# Shaping an antibody against a bacterial YjdM domain

The target is a bacterial Protein YjdM C-terminal domain-containing protein. Its site spans strands and loops, including the N-terminus, and mixes charged side chains with small hydrophobic patches.

Target sequence: MSDIVVKDSNGTVLVDGDSVTTVKDLKVKGTSETLKRGTLVKNIRLTGRAGEIECNTKKVKGLVLRTEFLKKA

Starting antibody Fv: VH: EVQLVQSGAEVKKPGESLKISCKGSGYKSTDFNIGWVRQMPGKGLEWMGMIHLDTSNIRYSPSFQGQVTISADKSITTAYLQWSSLKASDTAMYYCARFRVTYNGRFLDPWGQGTLVTVSS VL: DIVMTQTPLSSPVTLGQPASISCRSSQSLVRTGGNVYLSWLQQRPGQPPRLLIYKASNRASGVPDRFSGSGAGTDFTLKISRVEAEDVGVYYCMQTTEWPYTFGGGTKVEIK

Predicted structure:
Amino acid sequence: MSDIVVKDSNGTVLVDGDSVTTVKDLKVKGTSETLKRGTLVKNIRLTGRAGEIECNTKKVKGLVLRTEFLKKA
Amino acid sequence: EVQLVQSGAEVKKPGESLKISCKGSGYKSTDFNIGWVRQMPGKGLEWMGMIHLDTSNIRYSPSFQGQVTISADKSITTAYLQWSSLKASDTAMYYCARFRVTYNGRFLDPWGQGTLVTVSS
Amino acid sequence: DIVMTQTPLSSPVTLGQPASISCRSSQSLVRTGGNVYLSWLQQRPGQPPRLLIYKASNRASGVPDRFSGSGAGTDFTLKISRVEAEDVGVYYCMQTTEWPYTFGGGTKVEIK
Repeated sequence: MSDIVVKDSNGTVLVDGDSVTTVKDLKVKGTSETLKRGTLVKNIRLTGRAGEIECNTKKVKGLVLRTEFLKKA
Repeated sequence: EVQLVQSGAEVKKPGESLKISCKGSGYKSTDFNIGWVRQMPGKGLEWMGMIHLDTSNIRYSPSFQGQVTISADKSITTAYLQWSSLKASDTAMYYCARFRVTYNGRFLDPWGQGTLVTVSS
Repeated sequence: DIVMTQTPLSSPVTLGQPASISCRSSQSLVRTGGNVYLSWLQQRPGQPPRLLIYKASNRASGVPDRFSGSGAGTDFTLKISRVEAEDVGVYYCMQTTEWPYTFGGGTKVEIK
């Protein structure tokens, strides 16, 4: 099987270590945290699944975000 | 057969510059990462940094940030590791390896054959 | 940084006998979907490293079934069920969970 290619909401390729910004407010399920539109998320990690990335916030390690709500910074 | 082929061994003096290469052969695309790993004589493996060939996105391990430059030329499927001013402590074997992300994991495969860099007066 | 601690440092083994190598991480290596981003590498004398095990327990292509990996969370083991002469070398664990990716210090397997 080929390596997974992951793209942001604009079709731009995302790789490990990229930074992304949110294109809308994203409620972090199970917490009081909301990633407001335009929030910079650094040091993303590819999960081996298309359409998603994984990141850490101060409160949540391993938070999964859908790439349709992200734009490569 | 896909493989990574590194440039040949180097003998240098302190203060000289150096650029070594890691060329992918047999690959159908440049949408993948090449990592650089140092092994000092008689020592273990140390991750130096990584570059995505297609986008030129680079990450350095903190201890190597500012110490080396990683670059790529995707038109020839090649990554580079370079020093502007070598030190005797740069004497080591330098490996490149492909960093893969698949449904089944995240790992380094294949590895290049290594480039021995010797820096001495 | 995630620290990877390997024991033993050296493992002299009689031909045909088992060997067992331990790797412990300073943090859990389990991530999305229960995946464990731990690899084992073999470096034979004078050769580059080669992938043996990925995702803690999966053998890479061409790796004999006498090699097995196990473990979860922070504690991982590589076993060689019957050591052969070609198994001499240094074995490294490696995590690719969090940057910077890190290696264990290595375990030398040698025939006594």

All structures and outcomes here are computed rather than measured. Numbering runs sequentially along each chain, not by an antibody scheme. Each variant builds on the running best, initially this Fv.

## Heavy-chain p.Arg100Asn + p.Val101Tyr + p.Tyr103Ile + p.Arg106His

The predicted effect of these CDR-H3 edits is unfavorable for binding. Replacing the arginines removes salt bridges to target Asp3 and Asp16, while heavy-chain Tyr101 loses valine's backbone hydrogen bond with target Ile4. Heavy-chain Ile103 settles against that isoleucine and the pose shifts. The lost charge pairs plausibly contribute, but no edit is isolated.

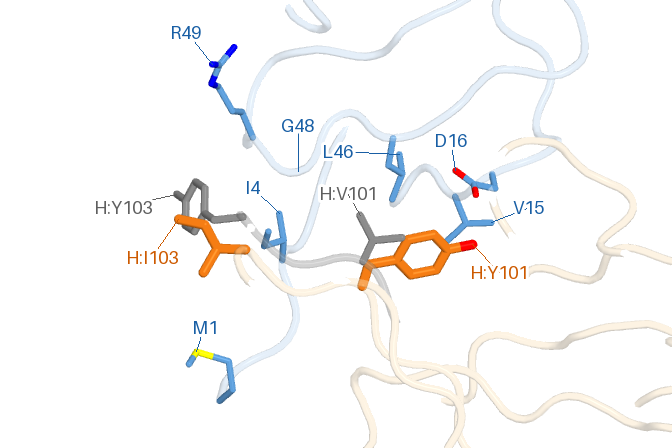
Heavy-chain p.Val101Tyr + p.Tyr103Ile, with old side chains gray, new ones orange, and target residues including Ile4 and Leu46 blue. Dashes in these pictures mark polar contacts in a single prediction; the discussion ignores those that don't recur across predictions.

## Heavy-chain p.Asn57Asp + p.Arg106Ala

What this pair produces is much weaker predicted binding. No reliable pose emerges, so only the old contacts offer clues. Alanine cannot keep arginine's salt bridge to target Asp16, and heavy-chain Asp57 may repel target Asp18, asparagine's former hydrogen-bond partner.

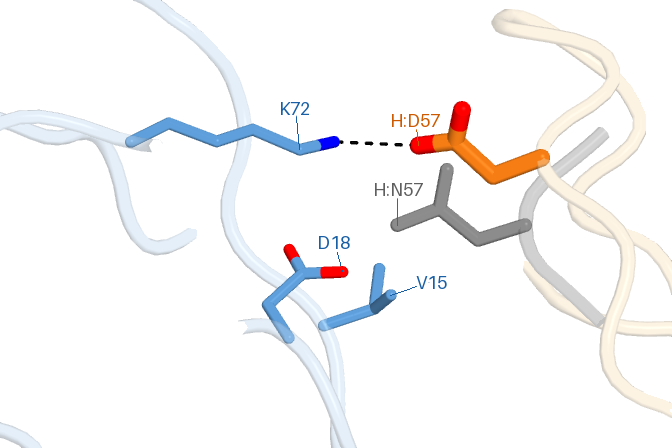
Heavy-chain p.Asn57Asp with target Val15, Asp18 and Lys72.

## Heavy-chain p.Asp31Asn

Basically, this CDR-H1 edit pushes predicted binding upward. Aspartate only grazes target Val5, whereas asparagine hydrogen-bonds to the backbone of target Ile4. The amide can donate a hydrogen bond and removes a negative charge near target Asp3, both plausible benefits. The edit carries forward.

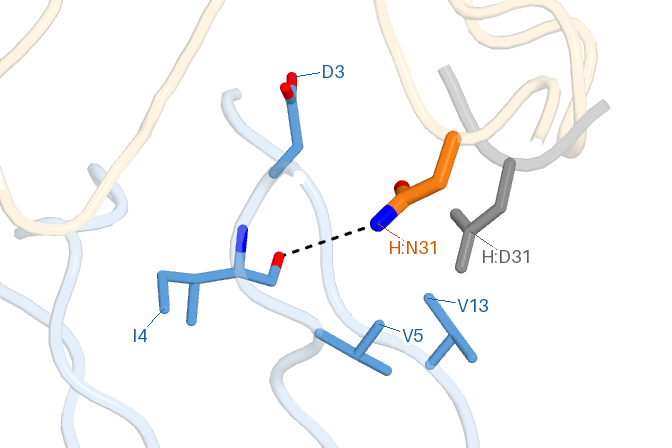
Heavy-chain p.Asp31Asn with target Asp3, Ile4 and Val5.

## Heavy-chain p.Arg59Thr + p.Arg100Lys + light-chain p.Arg31Lys + p.Tyr37Ile

With these edits, the antibody is expected to bind less avidly. Heavy-chain Lys100 keeps the salt bridge to target Asp3 but loses arginine's hydrogen bond to the target Met1 backbone. Heavy-chain Thr59 gives up target Gly17, light-chain Lys31 gives up target Lys61 and Gly62, and light-chain Ile37 lacks tyrosine's hydrogen bond to target Thr47. Gains elsewhere apparently cannot cover these losses.

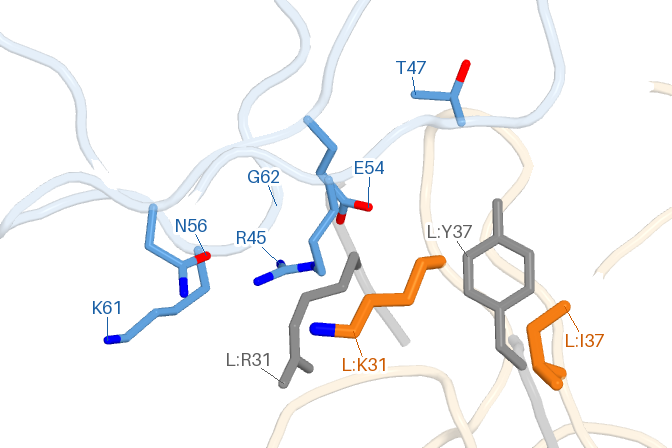
Light-chain p.Arg31Lys + p.Tyr37Ile with target Arg45, Thr47 and Lys61.

## Heavy-chain p.Tyr103Lys + light-chain p.Thr32Val + p.Gly33Tyr + p.Trp99Leu

Versus the running best, this variant is predicted to be the stronger binder. Light-chain Val32 trades threonine's hydrogen bond to target Lys61 for packing against target Thr47, Glu54 and Val64, and its backbone bonds to that glutamate. Where glycine offers no side chain, light-chain Tyr33 lies against target Arg49 and Glu52, hydrogen-bonding to the latter.

The other two new residues make only glancing contact, so better filling of the surface by CDR-L1 is the likeliest explanation, though unproven. All four edits carry forward.

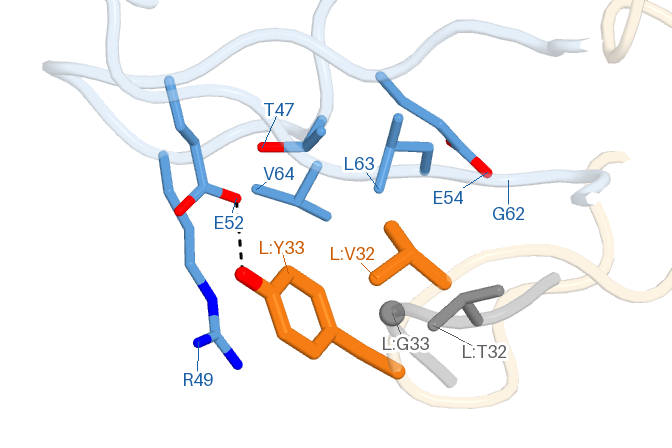
Light-chain p.Thr32Val + p.Gly33Tyr with target Thr47, Arg49, Glu52, Glu54 and Val64.

## Heavy-chain p.Lys103Glu + light-chain p.Thr97Ser + p.Glu98Asp + p.Tyr101Phe

The computed effect of this set is roughly neutral for binding. Light-chain Asp98 preserves the salt bridge to target Arg45, while light-chain Phe101 lacks the hydroxyl that bonds to target Asp16. Heavy-chain position 103 hardly meets the target with either charge. The running best stays.

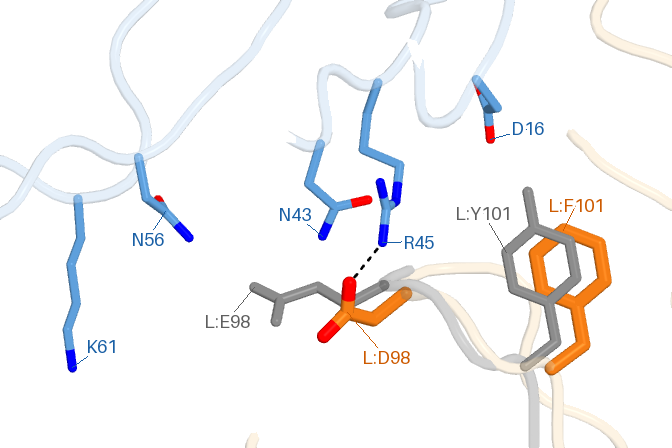
Light-chain p.Glu98Asp + p.Tyr101Phe with target Asp16 and Arg45.

## Heavy-chain p.Val101Ile + p.Asp109Asn + light-chain p.Glu98Asp + p.Tyr101Phe

What these edits produce is essentially unaltered predicted binding. Heavy-chain Ile101 keeps valine's contacts and adds a backbone hydrogen bond to target Asp3, while heavy-chain position 109 stays out of contact. The light chain again retains its bridge to target Arg45 and loses its bond to target Asp16. Gain and loss may cancel, and nothing carries forward.

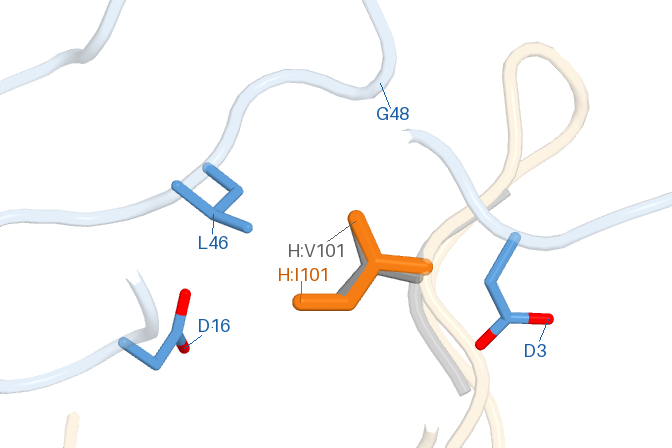
Heavy-chain p.Val101Ile with target Asp3 and Leu46.

## Heavy-chain p.Phe99Lys + light-chain p.Arg31Lys

Basically, these two lysines push modelled binding downward. Heavy-chain Lys99 turns phenylalanine's faint contact with target Asp16 into a salt bridge. Light-chain Lys31, like the arginine it replaces, rests against target Glu54 and near the positive target Arg45. These contacts do not explain the decline.

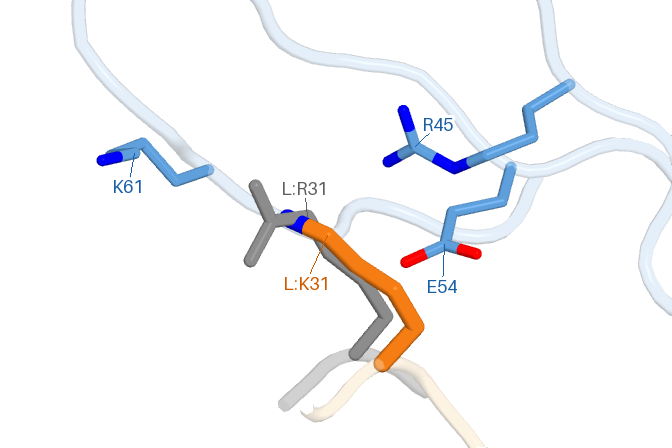
Light-chain p.Arg31Lys with target Arg45, Glu54 and Lys61.

## Light-chain p.Thr97Ser + p.Glu98Asp

With this CDR-L3 pair, the antibody is predicted to bind more avidly. Light-chain Ser97 makes a backbone hydrogen bond to target Arg45, which threonine only brushes, and light-chain Asp98 keeps the salt bridge there. Light-chain Arg31 also gains a bridge to target Glu54. The smaller side chains may let the loops seat better, and both edits carry forward.

The same pair gives no gain alongside heavy-chain p.Lys103Glu + light-chain p.Tyr101Phe, suggesting that one or both of those edits offset it.

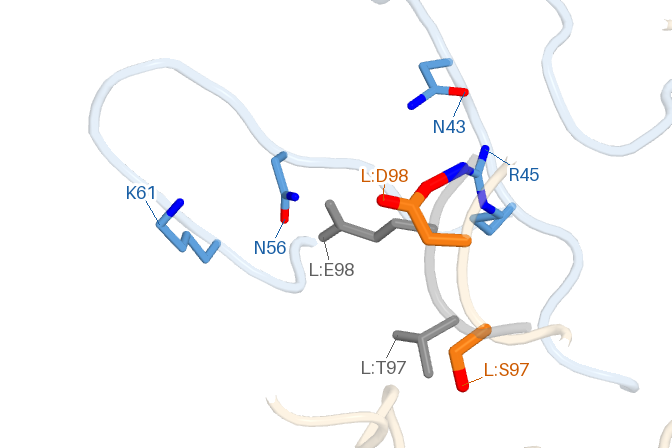
Light-chain p.Thr97Ser + p.Glu98Asp with target Asn43, Arg45 and Asn56.

## Light-chain p.Val32Lys + p.Tyr33Ser

Versus the running best, this variant is predicted to be a far weaker binder. Of valine's broad packing, light-chain Lys32 retains only target Gly62. Light-chain Ser33 loses tyrosine's hold on target Arg49 and Glu52. Despite its glutamates, this patch seems to reward shape more than added positive charge.

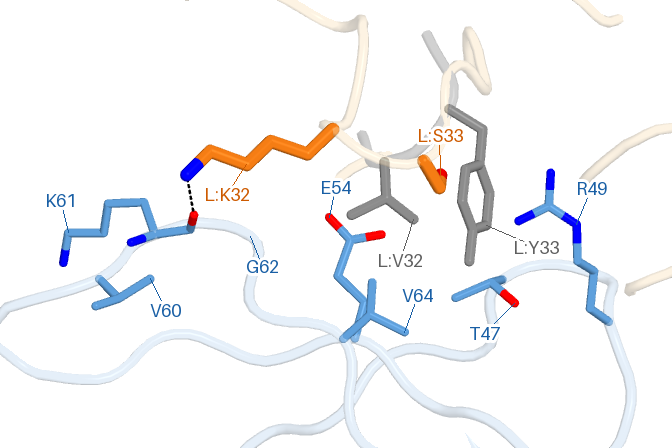
Light-chain p.Val32Lys + p.Tyr33Ser with target Arg49, Glu54, Gly62 and Val64.

## Heavy-chain p.Asn57Ala + p.Val101Ile

The predicted effect of this pair is about neutral for binding. Alanine loses the hydrogen bond to target Asp18 and most contact with target Val15. Isoleucine still meets target Leu46, though here without the backbone bond to target Ile4. It is unclear why these losses cost so little. The running best stays.

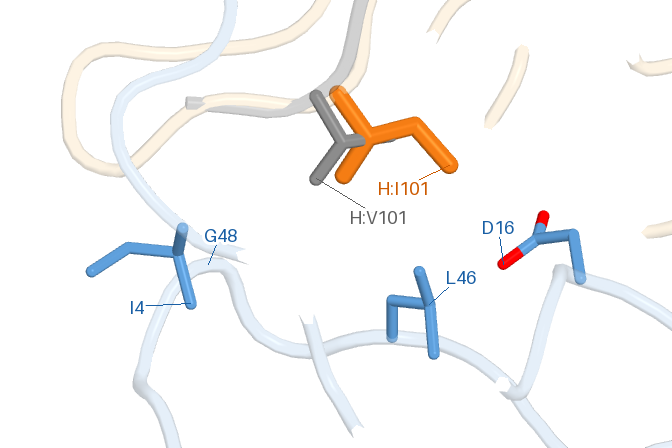
Heavy-chain p.Val101Ile with target Ile4 and Leu46.

## Heavy-chain p.Asn104Asp + p.Phe107Leu

What these edits produce is much the same computed binding. Neither original residue has a lasting target contact, while both replacements lean on target Met1. Chain ends are often mobile, so packing there may be worth little. Neither edit is kept.

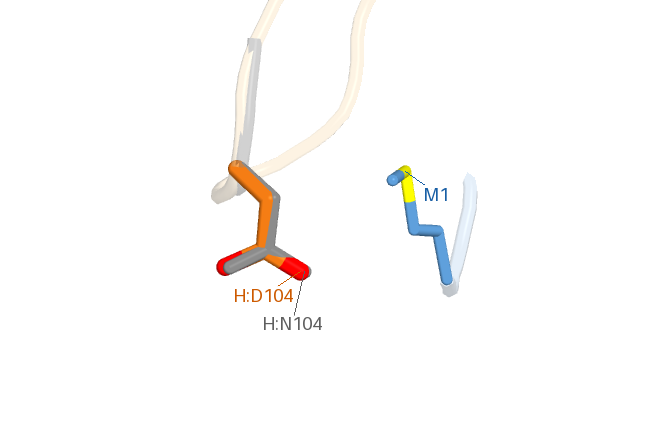
Heavy-chain p.Asn104Asp with target Met1.

## Heavy-chain p.Phe107Leu + light-chain p.Val32Ala + p.Tyr33Pro + p.Leu99Lys

Basically, this set pushes predicted binding downward. Light-chain Ala32 only skims the patch valine covers, and light-chain Pro33 keeps target Arg49 but loses target Glu52. Light-chain Lys99 swaps leucine's packing for a salt bridge to target Asp16, but sits near the positive target Arg45. Heavy-chain Leu107 again reaches target Met1. Thinner CDR-L1 packing is a plausible cause.

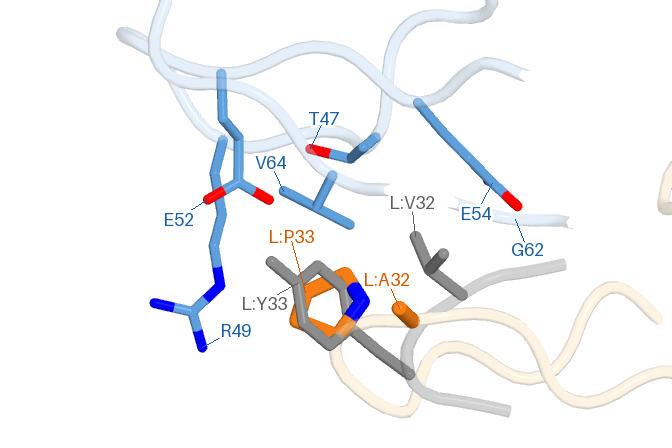
Light-chain p.Val32Ala + p.Tyr33Pro with target Thr47, Arg49, Glu52 and Val64.

## Heavy-chain p.Asn57Ala + p.Val101Ile + p.Asn104Ser + light-chain p.Tyr101Phe

With these edits, the antibody is expected to bind about as before. Heavy-chain Ala57 and light-chain Phe101 lose hydrogen bonds to target Asp18 and Asp16, respectively. Heavy-chain Ile101 keeps its backbone bond to target Ile4 and adds one to target Asp3, perhaps compensating, while heavy-chain Ser104 just grazes target Met1. Nothing carries forward.

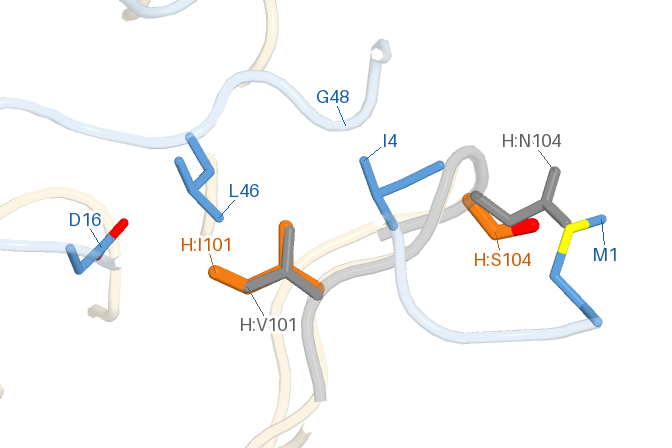
Heavy-chain p.Val101Ile + p.Asn104Ser with target Met1, Ile4 and Leu46.

## Heavy-chain p.Asn31Arg + p.Arg100Ser + light-chain p.Tyr37Lys + p.Ser97Thr

Versus the running best, this variant is modelled as a much weaker binder. Heavy-chain Arg31 rests on target Val5 instead of bonding to the target Ile4 backbone, and heavy-chain Ser100 reduces the salt bridge with target Asp3 to a hydrogen bond. Light-chain Thr97 loses the bond to target Arg45, while light-chain position 37 remains marginal. The losses probably add up.

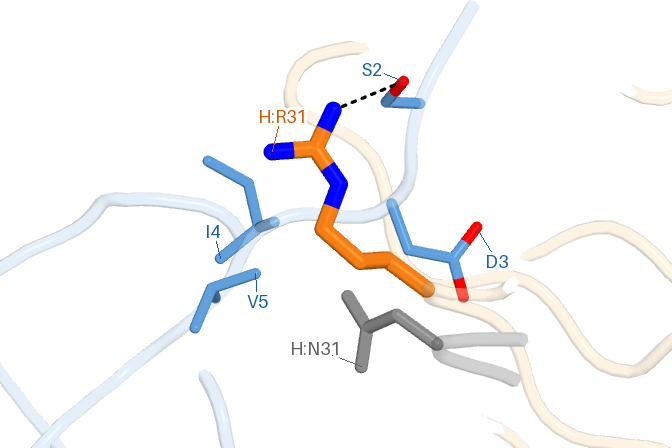
Heavy-chain p.Asn31Arg with target Asp3, Ile4 and Val5.

## What this target wants from a binder

The overall best design carries heavy-chain p.Asp31Asn + p.Tyr103Lys and light-chain p.Thr32Val + p.Gly33Tyr + p.Thr97Ser + p.Glu98Asp + p.Trp99Leu. Its predicted binding is far better than the starting design's, and its interface is modelled with confidence.

Final sequence: VH: EVQLVQSGAEVKKPGESLKISCKGSGYKSTNFNIGWVRQMPGKGLEWMGMIHLDTSNIRYSPSFQGQVTISADKSITTAYLQWSSLKASDTAMYYCARFRVTKNGRFLDPWGQGTLVTVSS VL: DIVMTQTPLSSPVTLGQPASISCRSSQSLVRVYGNVYLSWLQQRPGQPPRLLIYKASNRASGVPDRFSGSGAGTDFTLKISRVEAEDVGVYYCMQTSDLPYTFGGGTKVEIK

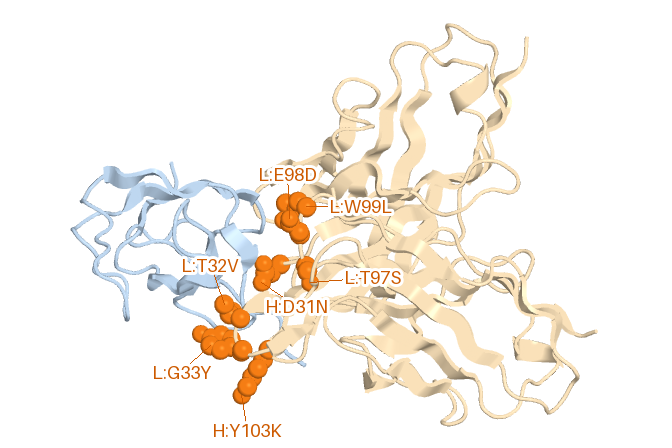
The final complex, with the target pale blue, the antibody pale orange, and side chains that differ from the start as orange spheres.

On the heavy chain, the predictions favor arginines at 100 and 106, facing target Asp3 and Asp16, with Arg59 reaching target Asp18. They also favor a neutral amide at heavy-chain 31 for the target Ile4 backbone, the only gain traced to a single edit. Valine or isoleucine at heavy-chain 101 suits target Leu46.

On the light chain, they favor a branched hydrophobic residue at 32 against target Thr47 and Val64, and tyrosine at 33 across target Arg49 and Glu52. Around target Arg45, the preferred light-chain combination is serine at 97, aspartate at 98 and leucine at 99, with arginine at 31 pairing with target Glu54.

The predictions argue against replacing those arginines, even with lysine, or stripping away CDR-L1 packing, although this evidence comes from combined edits. Extra contact with target Met1 and extra lysines beside target Asp16 bring no predicted gain in the variants that have them.